Edits to a helical minibinder against a Kitasatospora SCP2 domain-containing protein

The surface covered by the binder was a patch of hydrophobic side chains bordered by loops and several aspartates, on an SCP2 domain-containing protein from Kitasatospora. All structures and binding outcomes here are computational predictions and have not been measured experimentally.

Target sequence, possibly one domain of the protein: MAIGFSFSRRADQGTPSGFDLGDMEISGAGGSASSAGRQPDQGMMIFLSVALLLDQIRQLLSAGRGSVAYCGVDSSFQVRFTVRKGEITAAESGREIEKLPVQDFITALLAATDDFADRELDKLPESDPARADLLLSLADFRKLA

Starting binder, 63 residues: MKEERREEILEKIEIIIHKLNILKELIENQNLSKRKIAVLEEYLKYYIDELEELIKEYKEVSE

Here is the predicted structure of the unmutated complex.
Amino acid sequence: MAIGFSFSRRADQGTPSGFDLGDMEISGAGGSASSAGRQPDQGMMIFLSVALLLDQIRQLLSAGRGSVAYCGVDSSFQVRFTVRKGEITAAESGREIEKLPVQDFITALLAATDDFADRELDKLPESDPARADLLLSLADFRKLA
Amino acid sequence: MKEERREEILEKIEIIIHKLNILKELIENQNLSKRKIAVLEEYLKYYIDELEELIKEYKEVSE
Repeated sequence: MAIGFSFSRRADQGTPSGFDLGDMEISGAGGSASSAGRQPDQGMMIFLSVALLLDQIRQLLSAGRGSVAYCGVDSSFQVRFTVRKGEITAAESGREIEKLPVQDFITALLAATDDFADRELDKLPESDPARADLLLSLADFRKLA
Repeated sequence: MKEERREEILEKIEIIIHKLNILKELIENQNLSKRKIAVLEEYLKYYIDELEELIKEYKEVSE
């Protein structure tokens, strides 16, 4: 069983910026949740959104049980993550996307975020706060791996 | 041409103001760490500078 994360910055936004809109897709055996192609549009401030996702998941996993309703920044995109007995479940509007061991979830989220950061952070101006924000959240999250 | 450019700049200004309000709401309504709040304050400072540059550009186009 595996969960997939895809993070992307939308094209055609001019000079790359920490405020740029992007999309998030979370996929698994039960289907997928995607911010793209929705009415109303669920595009989000993608750099802030990914960093907050890492932070909220880290806090949830540190607690070891409970639930968080993750919402993309400036978006109605929402996925609920629930942790119980070493497993995490991702669901959109009550529909289960995937349920898997916490360690497999950490590995997947970290890999997808590393890939996104590798593709996009160097495009931002050196002084853009999105660089430090995402890198700090990644550093903290990596401690779970 | 001149009027189209002014409208384009005003639209960018509105977008930045909206994003700054989102950051403010995030700081106010989320139980965030001191480190995260400091990062969001850096976002605010950086994009306020961007807003100042747009205002300067608007004035230049409007002369």

The binder's first helix lay against target F19, M45, L48 and D74. Its second helix reached from target D55 and D140, past D133, to the loops around S17 and D128. Each step was made on the baseline, meaning the best design so far, and edits were carried forward only where stated.

The first step was L23->M + R35->E. In the first helix, L23 rested on target F19 and L48, while in the second, R35 touched target L136 and formed a salt bridge with D140. The modelled interface deteriorated sharply, and the binder could not be placed reliably. A glutamate facing D140 would probably be repelled, although the methionine may have contributed.

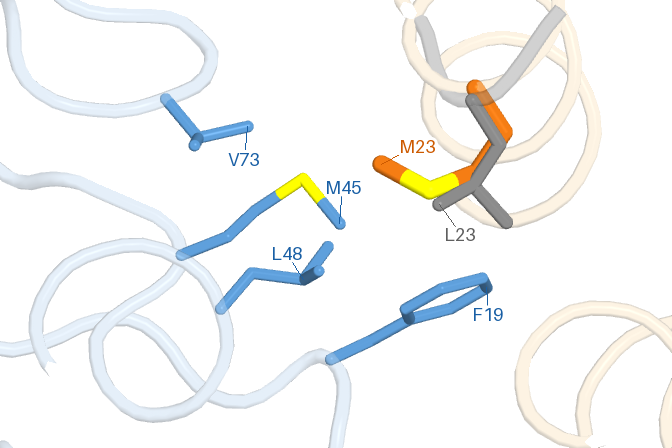
L23->M overlaid on the baseline pose near target F19, M45 and L48, with the old side chain gray, the new one orange and target residues blue. These views use one predicted model apiece and draw its polar contacts as dashes; the text follows the consensus of the predictions, so the two can differ.

Next came L20->Q + K36->E. Binder L20 had no consistent contact, whereas K36 bridged target D55 and D133. The pair was expected to reduce affinity greatly, and no dependable binding position emerged. Placing a negative charge between two aspartates was the likeliest cause, though that edit was not tested alone.

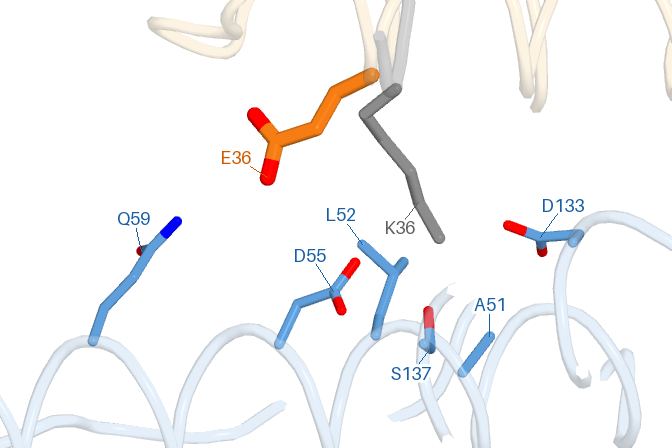
K36->E overlaid on the baseline pose near target D55, D133 and S137.

E11->K reversed the charge of a first-helix residue with no lasting target contact. The predicted effect was positive, and K11 joined the baseline. The lysine also stayed clear of the target, but binder L26 now packed against target V73. These contacts did not clearly explain the gain; a less negative binder may suit this acidic surface.

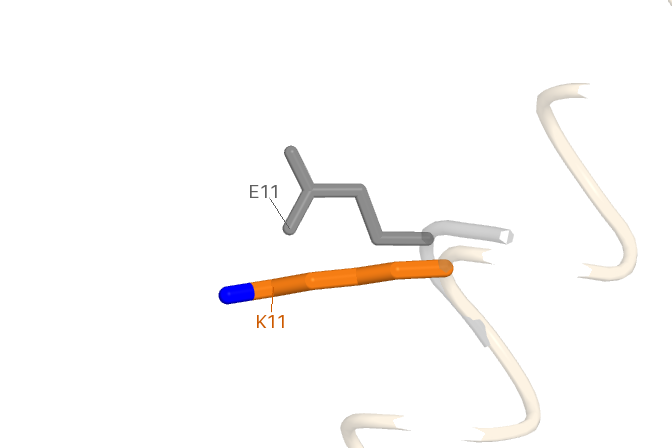
E11->K, with no target residue near enough to be drawn.

L26->Q replaced the leucine resting on target V73. The variant was expected to be a much weaker binder. Glutamine only grazed V73, and binder H18, K19 and Y47 each lost a contact, although Y43 gained a hydrogen bond to the backbone of target A130. A polar amide was probably a poor partner for valine.

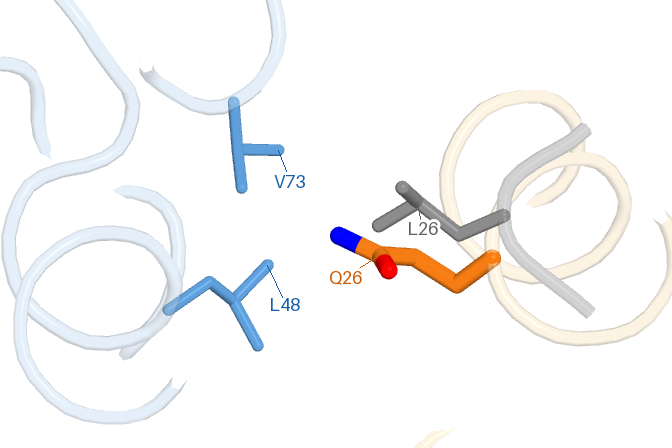
L26->Q beside target L48 and V73.

Y47->F removed a hydroxyl from the second helix. The tyrosine lay on target F19 and hydrogen-bonded to S17, D128 and the backbone of G18. The predicted effect was strongly negative. Phenylalanine kept the F19 contact but none of those bonds, and binder H18, K19 and L26 lost packing too. The hydroxyl apparently anchored the binder to both target loops.

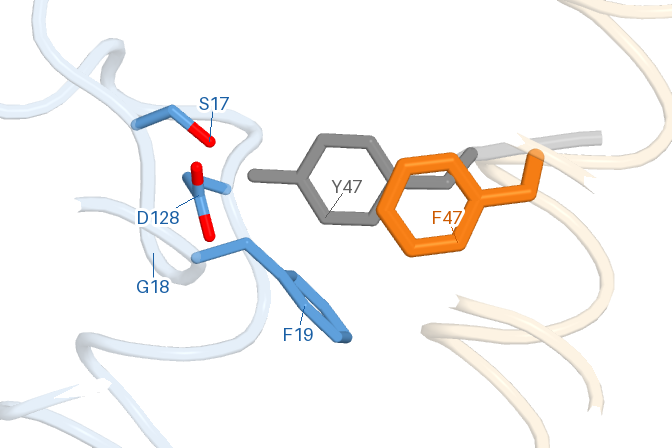
Y47->F among target S17, G18, F19 and D128.

Y43->F made the same change one turn away, where the ring sat among target F19, L48, P129, A130 and D133. The modelled interface deteriorated. The new ring retained most of these neighbours but exchanged F19 for G18, suggesting that the smaller side chain filled the site less well.

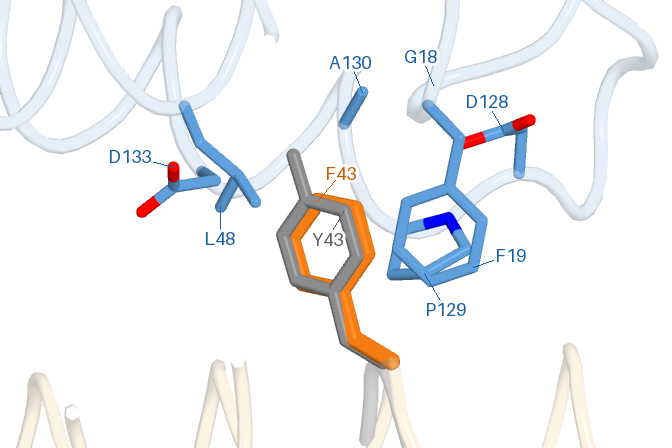
Y43->F among target G18, F19, L48, P129 and D133.

H18->L + K19->R + R35->Y + K36->S involved both helices. H18 hydrogen-bonded to target D74, and K19 paired with that aspartate while touching F19 and M45. Binder R35 paired with target D140 close to the like-charged R58, and K36 with target D55 and D133. A large loss of affinity was predicted, with no trustworthy pose. Removing several partners of the target's aspartates at once was a plausible cause.

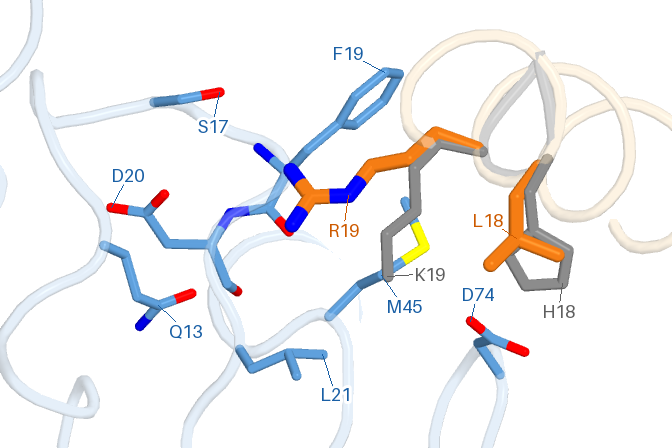
H18->L and K19->R overlaid on the baseline pose near target F19, M45 and D74.

K36->L + L40->I + E42->I + Y47->R altered the second helix. K36 held its salt bridges and Y47 its loop hydrogen bonds, while L40 and E42 only brushed target L48 and P129, respectively. The modelled interface deteriorated severely. The binder sat differently, with R47 reaching target D55, I42 skimming the region around target V73, and L36 and I40 disengaged. Losing polar anchors at both ends probably released the helix from its original position.

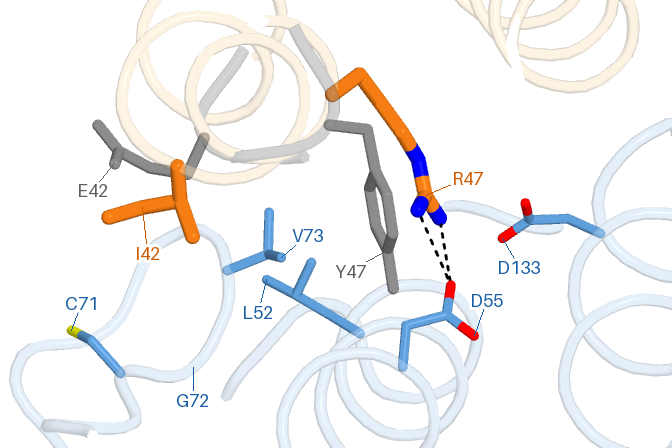
Y47->R and E42->I near target D55 and V73, with the old binder overlaid on the new pose.

In L20->V + V39->Y, the old leucine had slight contact with target F19 and the old valine packed against target D133. The result was expected to be a far weaker binder, and its placement was uncertain. Tyrosine may have been too bulky beside the target helix, or valine may have supported the binder's fold less well.

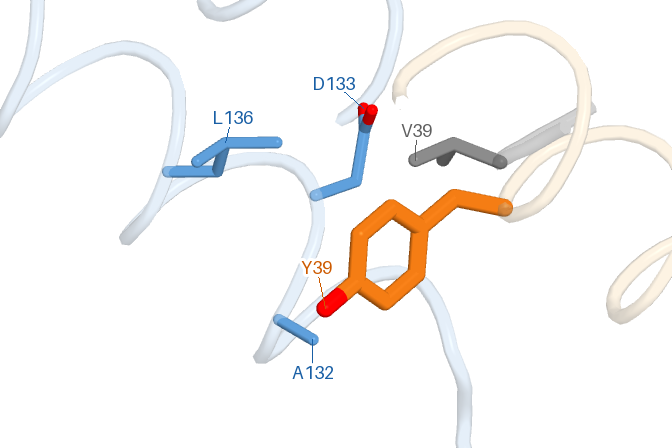
V39->Y beside target A132, D133 and L136.

The next step was I22->V + L23->V + E42->S + Y47->F. I22 touched target M45 and D74, L23 touched F19 and L48, E42 grazed P129, and Y47 bonded to the loops. The predicted effect was negative. V23 lost target L48 and binder F47 lacked the hydrogen bonds, while V22 lay on target F19 and M45. New hydrogen bonds elsewhere, to target Q59, S137 and A130, may explain why the setback was smaller than with Y47->F alone.

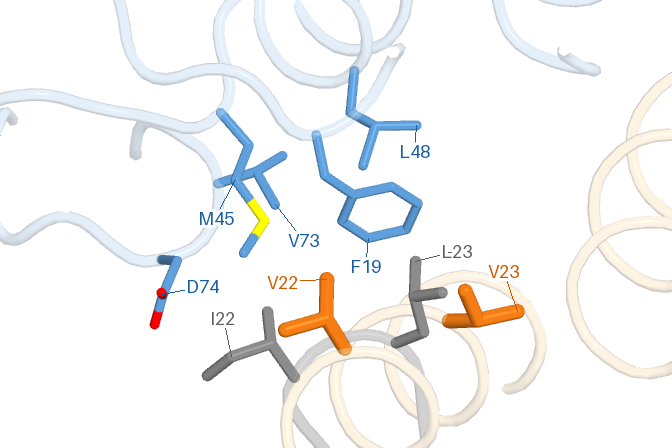
I22->V and L23->V near target F19, M45, L48 and D74.

K36->R + Y43->W enlarged both the lysine between target D55 and D133 and the ring between target F19, L48 and P129. The pair was expected to enhance affinity and entered the baseline. R36 kept both salt bridges, adding packing on target L52 and a hydrogen bond to S137. W43 kept the tyrosine's neighbours, reached target G18 and hydrogen-bonded to D133, while binder Y47 gained contact with P129. Both edits seemed to extend chemistry that already fitted, but their contributions could not be separated.

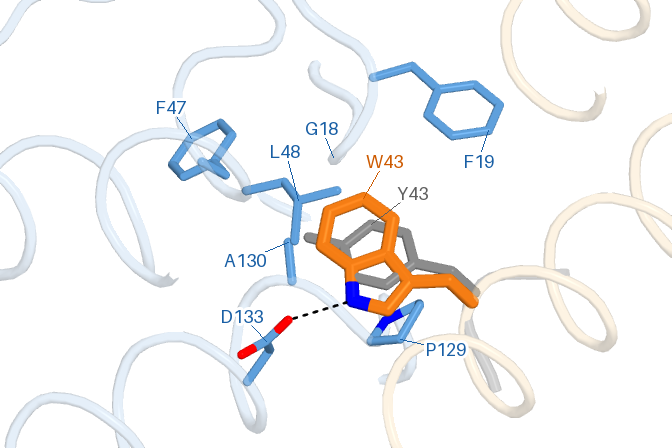
Y43->W among target G18, F19, L48, P129 and D133.

I22->R + R36->K + Y46->K + Y47->D followed. I22 lay against target D74, R36 engaged the site around D55, Y46 covered S127, D128 and P129, and Y47 linked the loops. These edits were expected to reduce affinity substantially, and the model gave no reliable arrangement. Likely reasons included the loss of both aromatic rings and an aspartate placed near target D128.

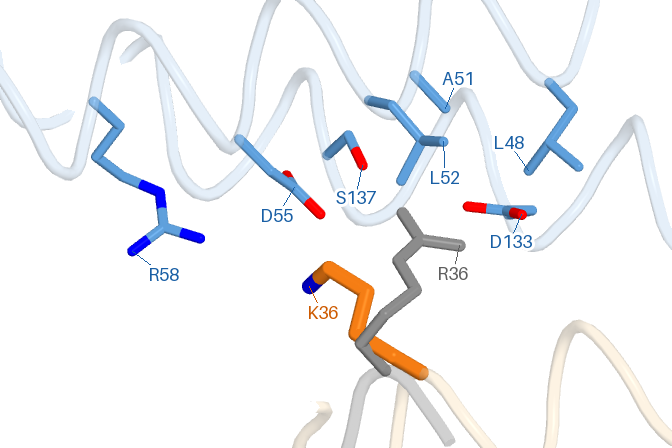
R36->K overlaid on the baseline pose near target L52, D55, D133 and S137.

Y47->R alone replaced the tyrosine that bonded to target S17, G18 and D128 and touched F19 and P129. The modelled interface deteriorated. Arginine retained only the S17 bond and F19 packing, forming no salt bridge with D128. The site appeared to prefer a hydroxyl on a rigid ring to a flexible positive side chain.

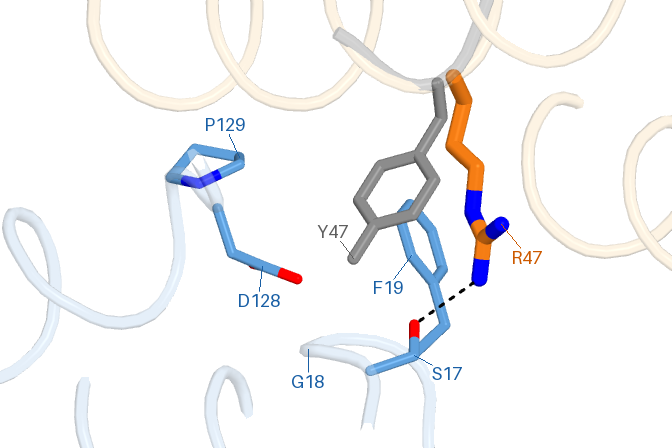
Y47->R among target S17, F19, D128 and P129.

K19->Y + I22->F put rings on the first helix. Both old residues met target D74, K19 through a salt bridge, and the lysine also lay along target F19 and M45. A weaker binder was predicted. Both rings packed against D74, but the salt bridge disappeared and binder H18 and L26 lost packing. The added bulk probably displaced neighbours without making up for the charge pair.

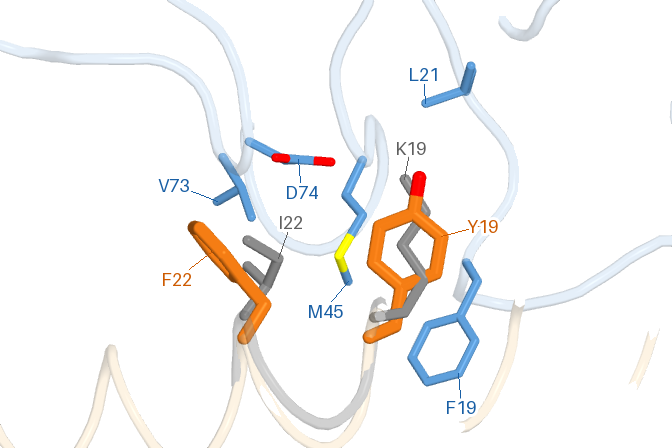
K19->Y and I22->F near target F19, M45, V73 and D74.

In M1->S + E14->R + I22->V + V39->I, the first two residues had no persistent contact, while I22 touched target D74 and V39 touched D133. The modelled interface improved, and all four edits were kept. V22 reached target M45 as well as D74, I39 stayed on D133, and binder I16 gained contact with target F19. S1 and R14 remained off the interface. A closer fit or a more positive charge could have helped, but no edit was isolated.

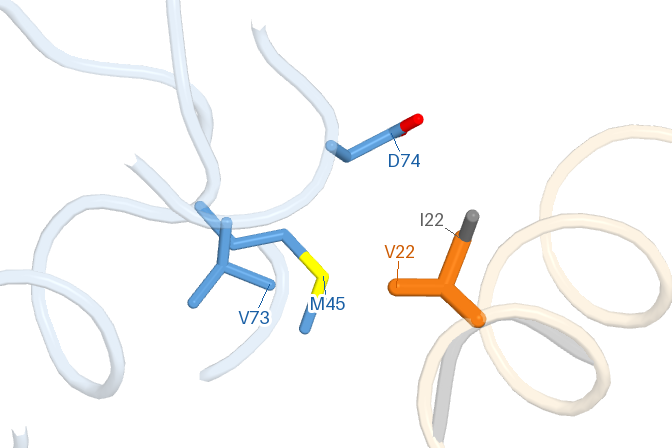
I22->V beside target M45, V73 and D74.

I16->L + Y46->P changed the isoleucine on target F19 and the tyrosine over S127, D128 and P129. The predicted effect was negative. Neither new residue held a contact, and the binder shifted, gaining packing on target L48 and L52 while K19 lost its salt bridge. Proline removed the ring's broad surface and may also have distorted the helix.

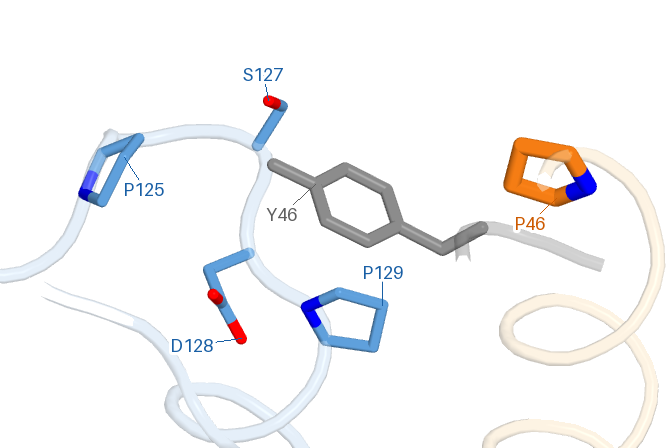
Y46->P beside target S127, D128 and P129.

L23->P + L26->I + E42->D + Y47->H replaced the leucines on target F19 and V73, the glutamate at the edge of P129, and the loop-binding tyrosine. Affinity was expected to fall steeply, and no pose could be assigned with confidence. Proline probably disrupted the first helix, and histidine may have been too short to reproduce the tyrosine's bonds.

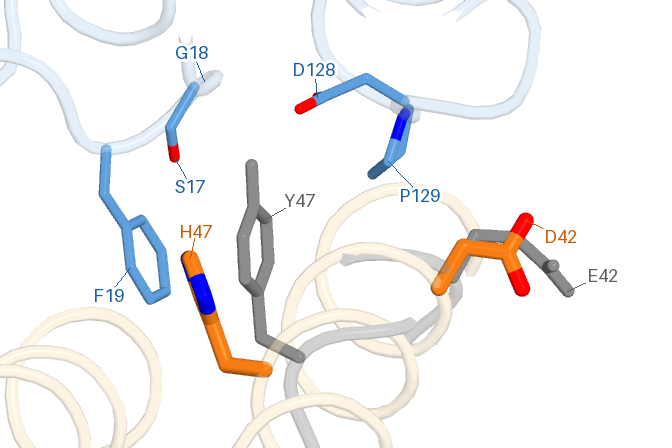
Y47->H and E42->D overlaid on the baseline pose near target S17, D128 and P129.

K19->W + Y46->S exchanged the lysine touching target F19, M45 and D74 and the tyrosine covering S127 to P129. The variant was expected to be a weaker binder. W19 kept only F19, S46 kept only P129, and binder I16 and H18 lost packing. The missing salt bridge and the reduced loop coverage could both have mattered.

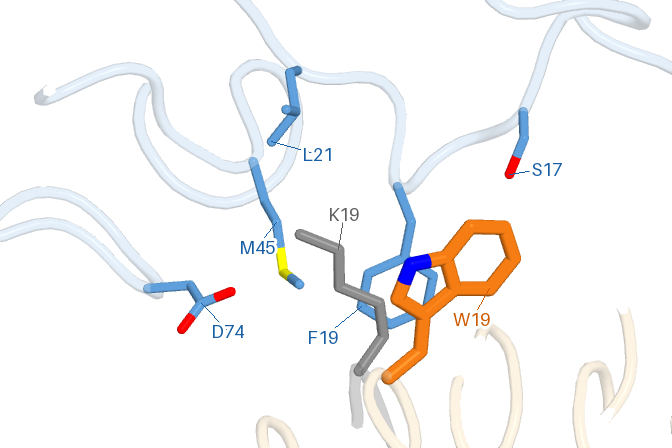
K19->W near target F19, M45 and D74.

The best design overall carried M1->S + E11->K + E14->R + I22->V + K36->R + V39->I + Y43->W. Its interface was modelled with confidence, and it was expected to be a much stronger binder than the starting design.

Final binder: SKEERREEILKKIRIIIHKLNVLKELIENQNLSKRRIAILEEWLKYYIDELEELIKEYKEVSE

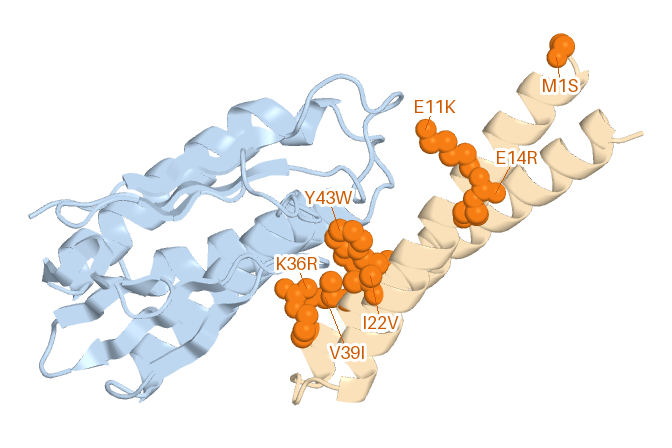
The final complex, with the target pale blue, the binder pale orange and side chains that differ from the start as orange spheres.

For this target, the predictions favored aromatic rings against the loops and positive side chains against the aspartates. On the binder's second helix, that meant tyrosine at 47 for its hydroxyl, a large ring at 43, and a broad side chain such as tyrosine at 46. A positive residue at 36 suited target D55 and D133, with R36 and W43 the best pairing tried, while R35 met target D140 and a modest aliphatic residue fitted at 39.

On the first helix, they favored H18 and K19 beside target D74, with aliphatic residues at 16, 22, 23 and 26 covering target F19, M45 and V73. Extra positive charge outside the interface also appeared helpful. The predictions disfavored replacing Y47, shrinking the ring at 43 or putting a polar residue at 26. On the less direct evidence of combined edits, they also argued against acids at 35 or 36, bulky rings at 19, 22 or 39, and proline within either helix.